# Designing a minibinder against a DUF4183 protein

An exposed β-strand poses a double chemical problem for a binder. Its backbone needs hydrogen-bond partners in the proper register, while the surrounding side chains, some greasy and some polar, each need a compatible neighbor. The site on this target, a DUF4183 domain-containing protein from Paenibacillaceae, is built mostly from such strands. All structures and outcomes here are model predictions, and none has been checked by experiment.

Target sequence: MAGPIMYSTGIIDNRAPNPGTGRPVTNLVIRVENNETVAASAEGVPIILIEVFNETPSGGGFGNQSTYSLNQFSLGDVNQSASTFTLDNVFANLDNFGVRYTLTSTGSFIISIPTVTVTGKNENGTIIATYPLSAVT

Starting binder, 73 residues: DISKMKDLREIFDYLTETEGVFVESLQPDPEKQPPSYYVYFKYKGEKYLYIIDDGKVKLYKVDKDKNIIKQLN

Co-folded model of the target and the binder:
Amino acid sequence: MAGPIMYSTGIIDNRAPNPGTGRPVTNLVIRVENNETVAASAEGVPIILIEVFNETPSGGGFGNQSTYSLNQFSLGDVNQSASTFTLDNVFANLDNFGVRYTLTSTGSFIISIPTVTVTGKNENGTIIATYPLSAVT
Amino acid sequence: DISKMKDLREIFDYLTETEGVFVESLQPDPEKQPPSYYVYFKYKGEKYLYIIDDGKVKLYKVDKDKNIIKQLN
């Protein structure tokens, strides 16, 4: 069964380490590097959908995950050189968050896998964490 | 009717079904309750912004840097 290619950080714990302190991460930087310069091919253009989500407790004691930020990029626009797309101030001042991305194409394709980097910033804008992403099956 | 949708993914799915529409960004305004949604999309080579706020939809044409050029409705 063929499906879209998906990567995720899973849920990241961002709770304040001590009562009365702030959460460590307030914002994320999500950087997408297209690994090759691609003129639009006859076989299609890779598309990346980036979702940022969090899990909230429900009244039943189970958490619900919901997407609170969604961005989509086309990775092979003929009118652009090899490119970097950056979401440099994604809200993350929550007790938890996660990032997932989904790769698709506009046609039959050989997908060039981009490099995606997710980092966390504190309230002063200092990068304090890097979060690995793993393929989702 | 997009003005009545309150789930970010529902709005994305609805817009993506429209031929020729490519949604680039969909974000809530975190300072509003209930939140308004800012939807940046491309259609026929031009860039646009929907602002969806409590049952009202405003449509704008924007430039490549997301600056509002004019209101269309």

The binder's first strand pairs with the backbone of target Leu70 and Gln72, and its first helix lies against nearby side chains. Each candidate is made from, and compared with, the parent sequence, meaning the best design so far.

1. The first candidate carries F12Y, F22L and E24V. Binder Phe12, on the helix, rests against target Leu49, Leu70 and Gln72. On the binder strand, Phe22 covers target Ile47, Gln72, Phe73 and Ser74, and Glu24 pairs with the Gln72 backbone. The combination is predicted to impair binding severely. The model cannot place this binder reliably, so the loss cannot be traced to a particular mutation.

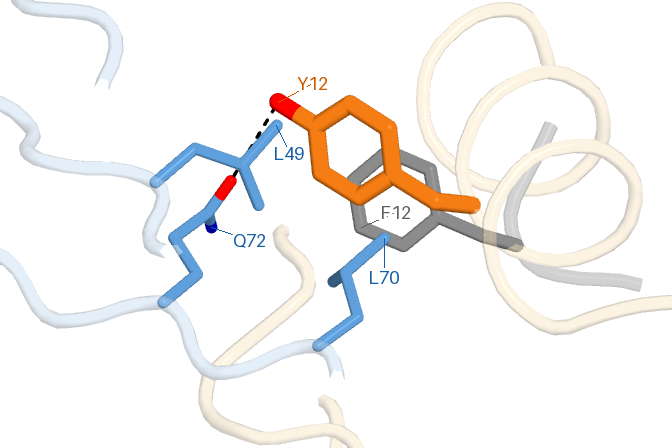
F12Y near target Leu49, Leu70 and Gln72, with the old side chain gray, the new one orange and target residues blue. Dashes in these pictures mark polar contacts in a single prediction; a bond that most other predictions lack is treated as absent in the text.

2. Next come F12L, V23M and E24L, which change the helix ring lying on target Leu49 and Leu70, along with strand residues that hydrogen-bond through their backbones to target Gln72. By the model, this candidate is far less likely to bind. No dependable complex emerges, perhaps because extra hydrophobic surface on the strand cannot replace a fitted ring.

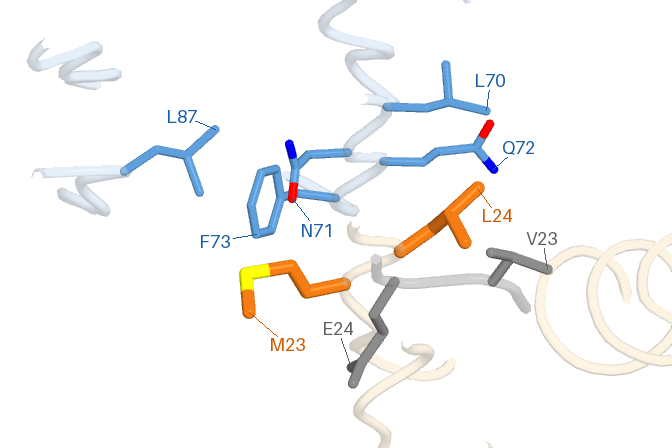
E24L and V23M beside target Leu70, Asn71, Gln72 and Phe73.

3. L8I, R9K and L26F are made together. Binder Leu8 touches target Tyr68 and Leu70, Arg9 forms a salt bridge with target Glu51, and Leu26 pairs with the Leu70 backbone. The calculation strongly disfavors the set and leaves its position uncertain. Each mutation keeps its chemical class, which suggests that shape and reach also matter.

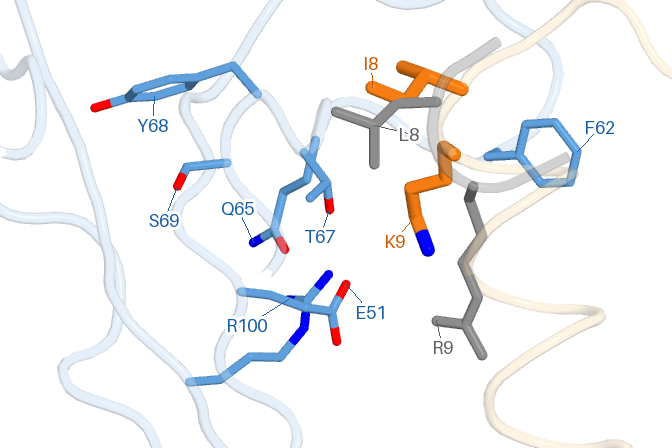
L8I and R9K with target residues including Glu51, Thr67 and Tyr68.

4. F22I, V23I and L26M all fall on the binder strand, where Phe22 meets the target's Ile47 patch and Val23 and Leu26 bond to target Gln72 and Leu70, respectively. The result is computed to be very unfavorable. Losing the flat face of Phe22 is a plausible cause, though there is no trustworthy structure to inspect.

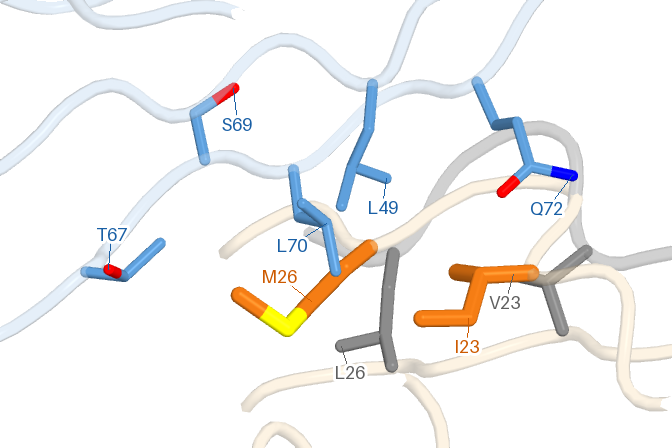
L26M and V23I near target Leu49, Ser69, Leu70 and Gln72.

5. This candidate combines L8T, T18K and L26V. Binder Leu8 lies against target Tyr68 and Leu70, Leu26 pairs with Leu70, and Thr18 sits in a loop without lasting target contact. The mutations are predicted to improve binding, and this becomes the parent sequence. Thr8 now meets target Thr67 and Tyr68, Val26 keeps the backbone bond, and binder Pro28 gains contact with Tyr68, while Lys18 stays unengaged. Valine, smaller than leucine and well suited to strands, may let the chains settle together.

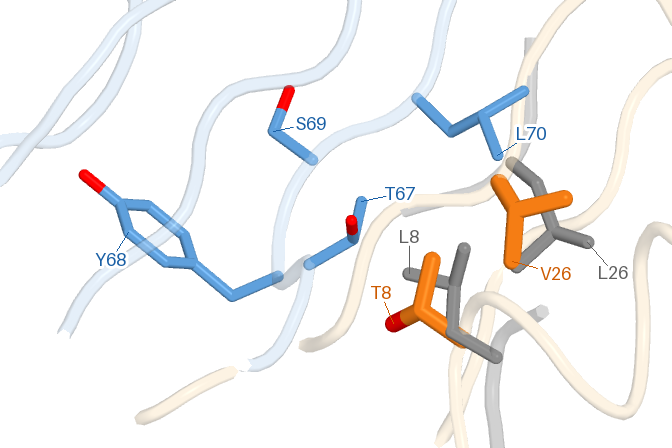
L8T and L26V along target Thr67, Tyr68, Ser69 and Leu70.

6. T8Y, S25M and P28W follow. Binder Thr8 and Pro28 both touch target Tyr68, and Ser25 hydrogen-bonds to target Asn71. Binding becomes much less likely, by the model, which finds no convincing arrangement. Every replacement is larger, so crowding around Tyr68 is a reasonable suspicion.

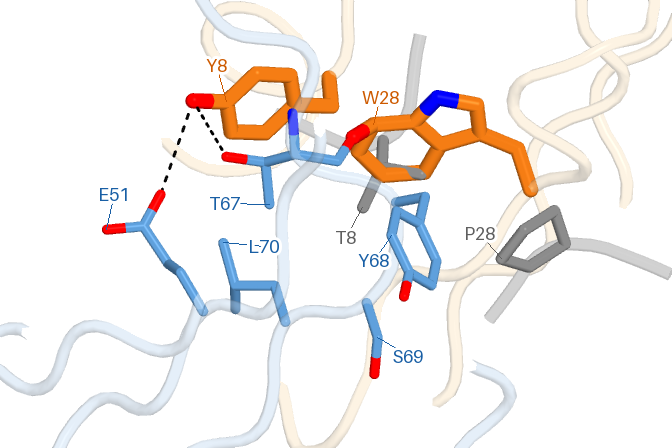
T8Y and P28W near target Glu51, Thr67, Tyr68 and Leu70.

7. F12Y, V26A and P28V alter the ring on target Leu49, Leu70 and Gln72, the backbone partner of Leu70, and the proline against target Tyr68. The calculation favors this candidate, and all three mutations are carried forward. Tyr12 keeps the ring's packing and adds a hydrogen bond to Gln72. Ala26 both pairs with and nestles against Leu70. Val28 forms a backbone bond with Tyr68, and binder Thr8 now bonds to the backbone of target Thr67. Unlike proline, valine has a backbone NH, which probably helps extend the strand pairing. F12Y also appeared in candidate 1, so its company evidently matters.

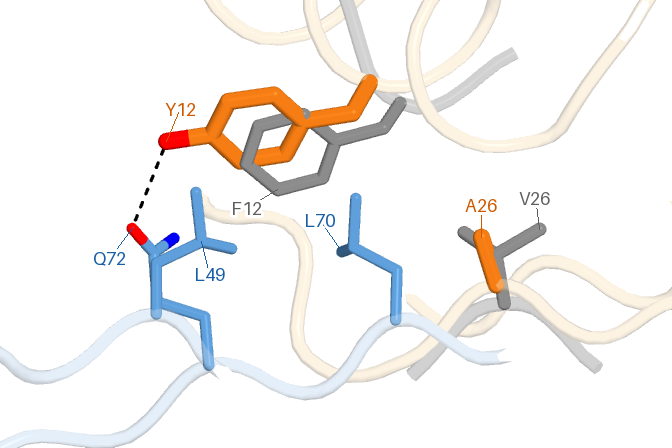
F12Y and V26A with target Leu49, Leu70 and Gln72.

8. The mutations here are E24D, Q27F and P30K. Binder Glu24 pairs with target Gln72, Gln27 hydrogen-bonds to target Ser69, Asn71 and the Leu70 backbone, and loop residue Pro30 has no persistent partner. Predicted binding is essentially unchanged, so the parent sequence stays. Asp24 preserves the pairing, Phe27 only grazes the target, and Lys30 reaches target Tyr68. Binder Ser25 trades its hydrogen bond to Asn71 for simple packing. Either gains offset losses, or these polar contacts contribute little.

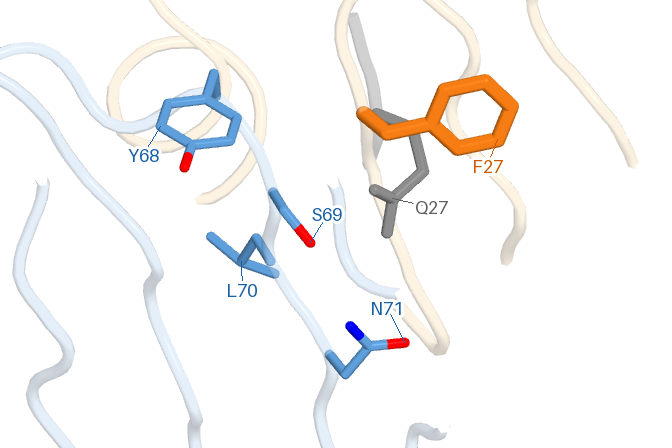
Q27F beside target Tyr68, Ser69, Leu70 and Asn71.

9. D7M, R9A and S25R replace a loop aspartate that brushes target Ser66 and Thr67, the arginine paired with target Glu51, and the serine bonded to target Asn71. Together they are computed to be highly unfavorable, and no reliable binding mode is found. Alanine cannot make the salt bridge, which may account for part of the loss.

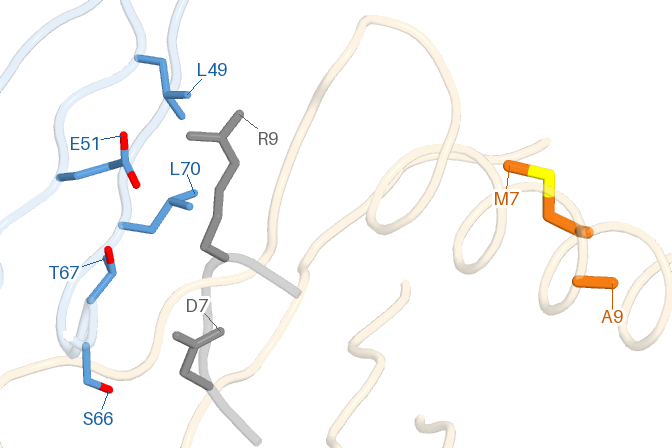
R9A and D7M, laid onto the parent's pose, near target Glu51, Ser66 and Thr67.

10. Now D7L and E24R accompany Q27E. Binder Asp7 skims target Ser66 and Thr67, Glu24 pairs with target Gln72, and Gln27 bonds to target Ser69, Leu70 and Asn71. The model rates this candidate far less likely to bind and cannot settle on a complex. The charge reversal at position 24 is one suspect, although a backbone contact does not explain why charge would matter.

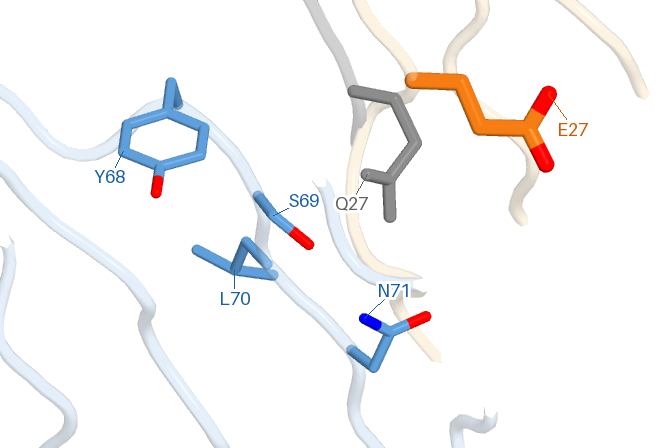
Q27E, laid onto the parent's pose, beside target Tyr68, Ser69, Leu70 and Asn71.

11. V23G, E24I and A26Y change strand residues whose backbones bond to target Gln72 and Leu70. They are predicted to impair binding greatly, leaving no well-defined interface. Glycine may loosen the strand, and tyrosine may be too large for the space alanine occupies against Leu70.

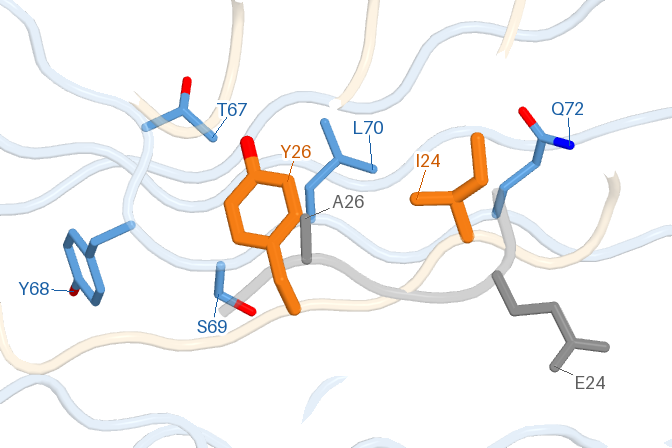
A26Y and E24I along target Tyr68, Ser69, Leu70 and Gln72.

12. R9E, E24A and A26R affect the salt bridge to target Glu51 and the backbone partners of target Gln72 and Leu70. This set is heavily disfavored by the calculation, and its placement is unresolved. Binder Glu9 would be expected to repel Glu51, while Arg26 would bring bulk and charge beside a leucine.

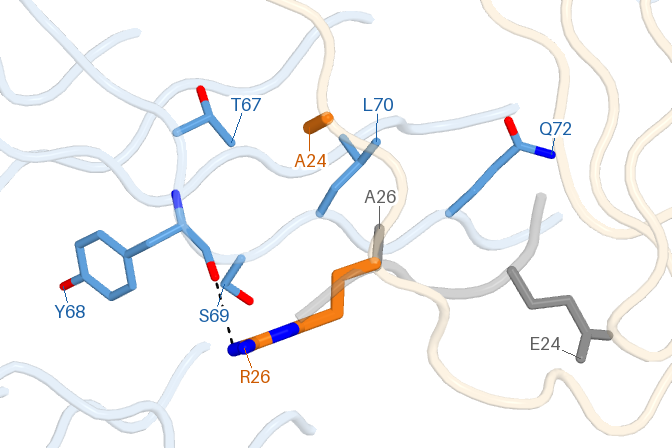
A26R and E24A near target Thr67, Tyr68, Leu70 and Gln72.

13. R9K, Y12F and Q27A each alter a polar contact: binder Arg9 with target Glu51, Tyr12 with target Gln72, and Gln27 with target Ser69 through Asn71. The candidate is less likely to bind, by the model. Lys9 touches Glu51 without a salt bridge, Phe12 keeps its packing but loses the hydrogen bond, and Ala27 scarcely reaches the target. Binder Thr8 also loses its backbone pairing with target Thr67, and Ser25 its bond to Asn71. The cost probably reflects this accumulated loss of polar bonds.

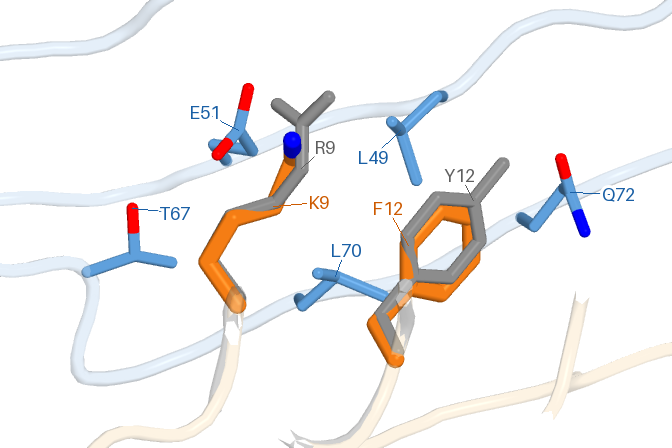
Y12F and R9K with target Leu49, Glu51, Leu70 and Gln72.

14. T8S, V23N and V28F come next. Binder Thr8 bonds to target Thr67 and touches Tyr68, Val23 bonds to target Gln72, and Val28 pairs with and leans on Tyr68. The computed effect is very unfavorable, with no credible docking. Each mutation removes a β-branched side chain, which may matter most for the valines that help keep the strand extended.

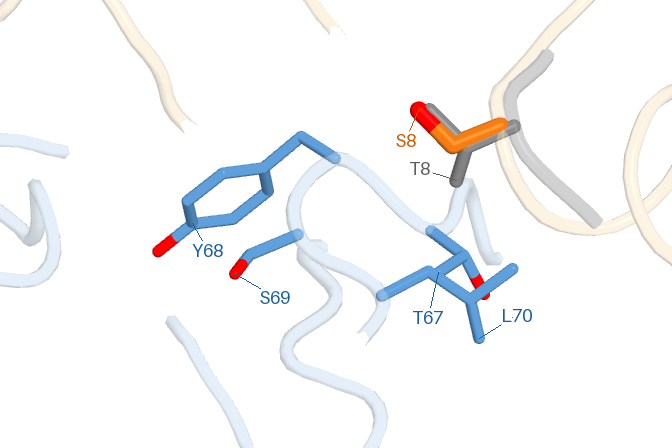
T8S beside target Thr67, Tyr68, Ser69 and Leu70.

15. This candidate carries D7S, T8L and Q27E. Binder Asp7 lightly touches target Ser66 and Thr67, Thr8 bonds to the Thr67 backbone, and Gln27 bonds to target Ser69, Leu70 and Asn71. The set is computed to be favorable and gives the new parent sequence. Ser7 has no stable contact, Leu8 rests on target Thr67 and Tyr68, Glu27 merely brushes Tyr68, and binder Ser25 loses its bond to Asn71. In the binder loop, however, Pro30 now meets target Tyr68 and Leu94, and Glu31 also reaches Leu94. The added packing seems to outweigh the lost hydrogen bonds, though no single mutation can be credited.

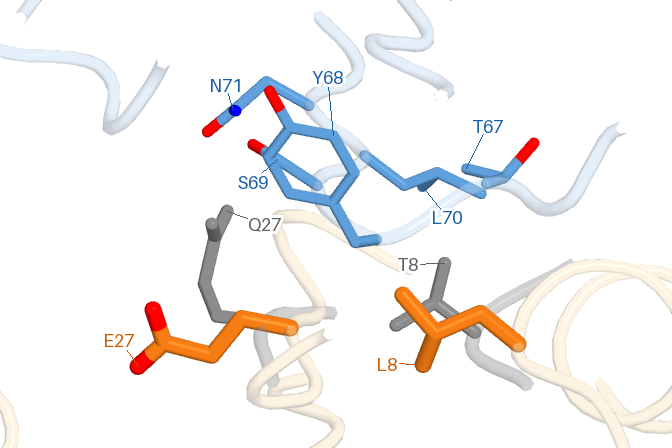
T8L and Q27E along target Thr67, Tyr68, Ser69 and Asn71.

16. Y12I, F22W and E24D are tried together. Binder Tyr12 contacts target Leu49, Leu70 and Gln72, Phe22 by now lies on target Ile47 and Gln72, and Glu24 pairs with Gln72. A large impairment of binding is predicted. Ile12 retains only Leu70, whereas Trp22 and Asp24 keep their predecessors' contacts. Since E24D was tolerated in candidate 8, the missing ring at position 12 is the likeliest cause, although tryptophan may contribute.

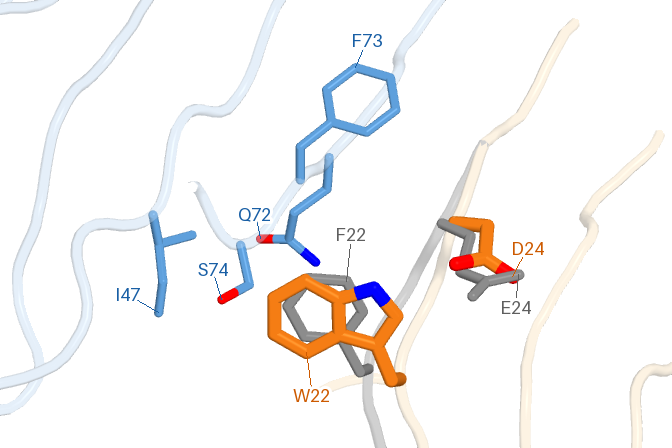
F22W and E24D near target Ile47, Gln72, Phe73 and Ser74.

17. L8W, F22Y and S25T change the leucine on target Thr67 and Tyr68, the ring on target Ile47 and Gln72, and a serine that just grazes target Leu70 and Asn71. The calculation strongly disfavors them and yields no secure placement. Tryptophan may crowd the helix contact, or the new hydroxyl may sit poorly beside Ile47.

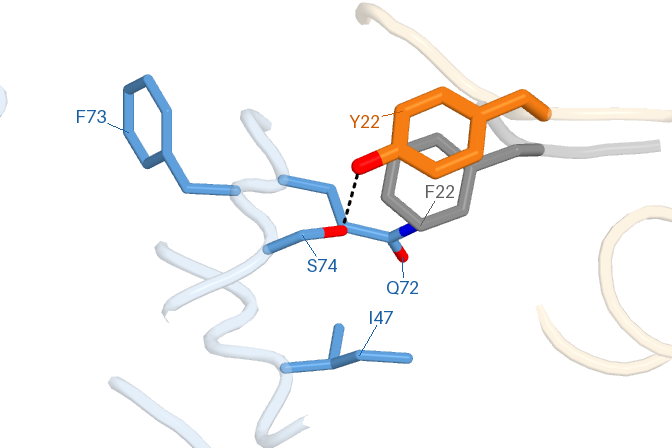
F22Y with target Ile47, Gln72, Phe73 and Ser74.

The best design overall is candidate 15, which differs from the start by D7S, F12Y, T18K, L26A, Q27E and P28V, with position 8 back at leucine. By the model, it is far more likely to bind than the starting design, and its interface is predicted with confidence.

Final sequence: DISKMKSLREIYDYLTEKEGVFVESAEVDPEKQPPSYYVYFKYKGEKYLYIIDDGKVKLYKVDKDKNIIKQLN

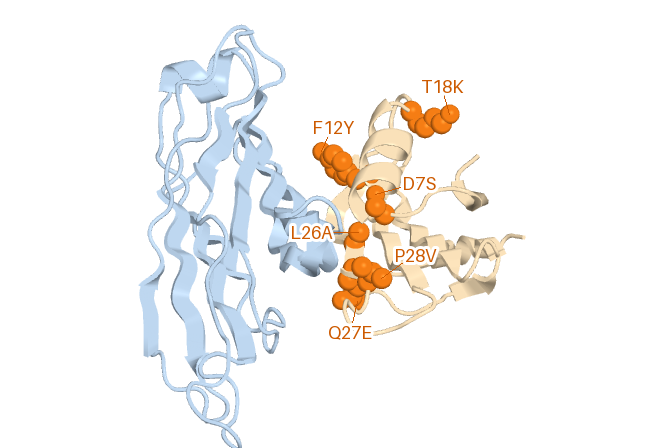
The final complex, with the target pale blue, the binder pale orange and side chains that differ from the start as orange spheres.

Against this target, the predictions favor a binder strand that pairs through positions 24, 26 and 28 with target Gln72, Leu70 and Tyr68. They prefer valine at 23, an acidic residue at 24, a small side chain at 26, and valine over proline at 28. Around that strand they favor Tyr12 lying on target Leu49 and Leu70 while bonding to Gln72, Phe22 against target Ile47, and Arg9 paired with target Glu51. Leucine or threonine suits binder position 8, and the loop at Pro30 and Glu31 extends the packing to target Phe91 and Leu94. The hydrogen bonds of binder Ser25 and Gln27 appear expendable when packing is gained elsewhere.

The predictions argue against aromatic bulk at binder positions 8, 26 and 28, against losing the ring at 12, and against replacing Arg9, Phe22 or Val23. Because the mutations always came in groups, each of these preferences is an inference from combinations.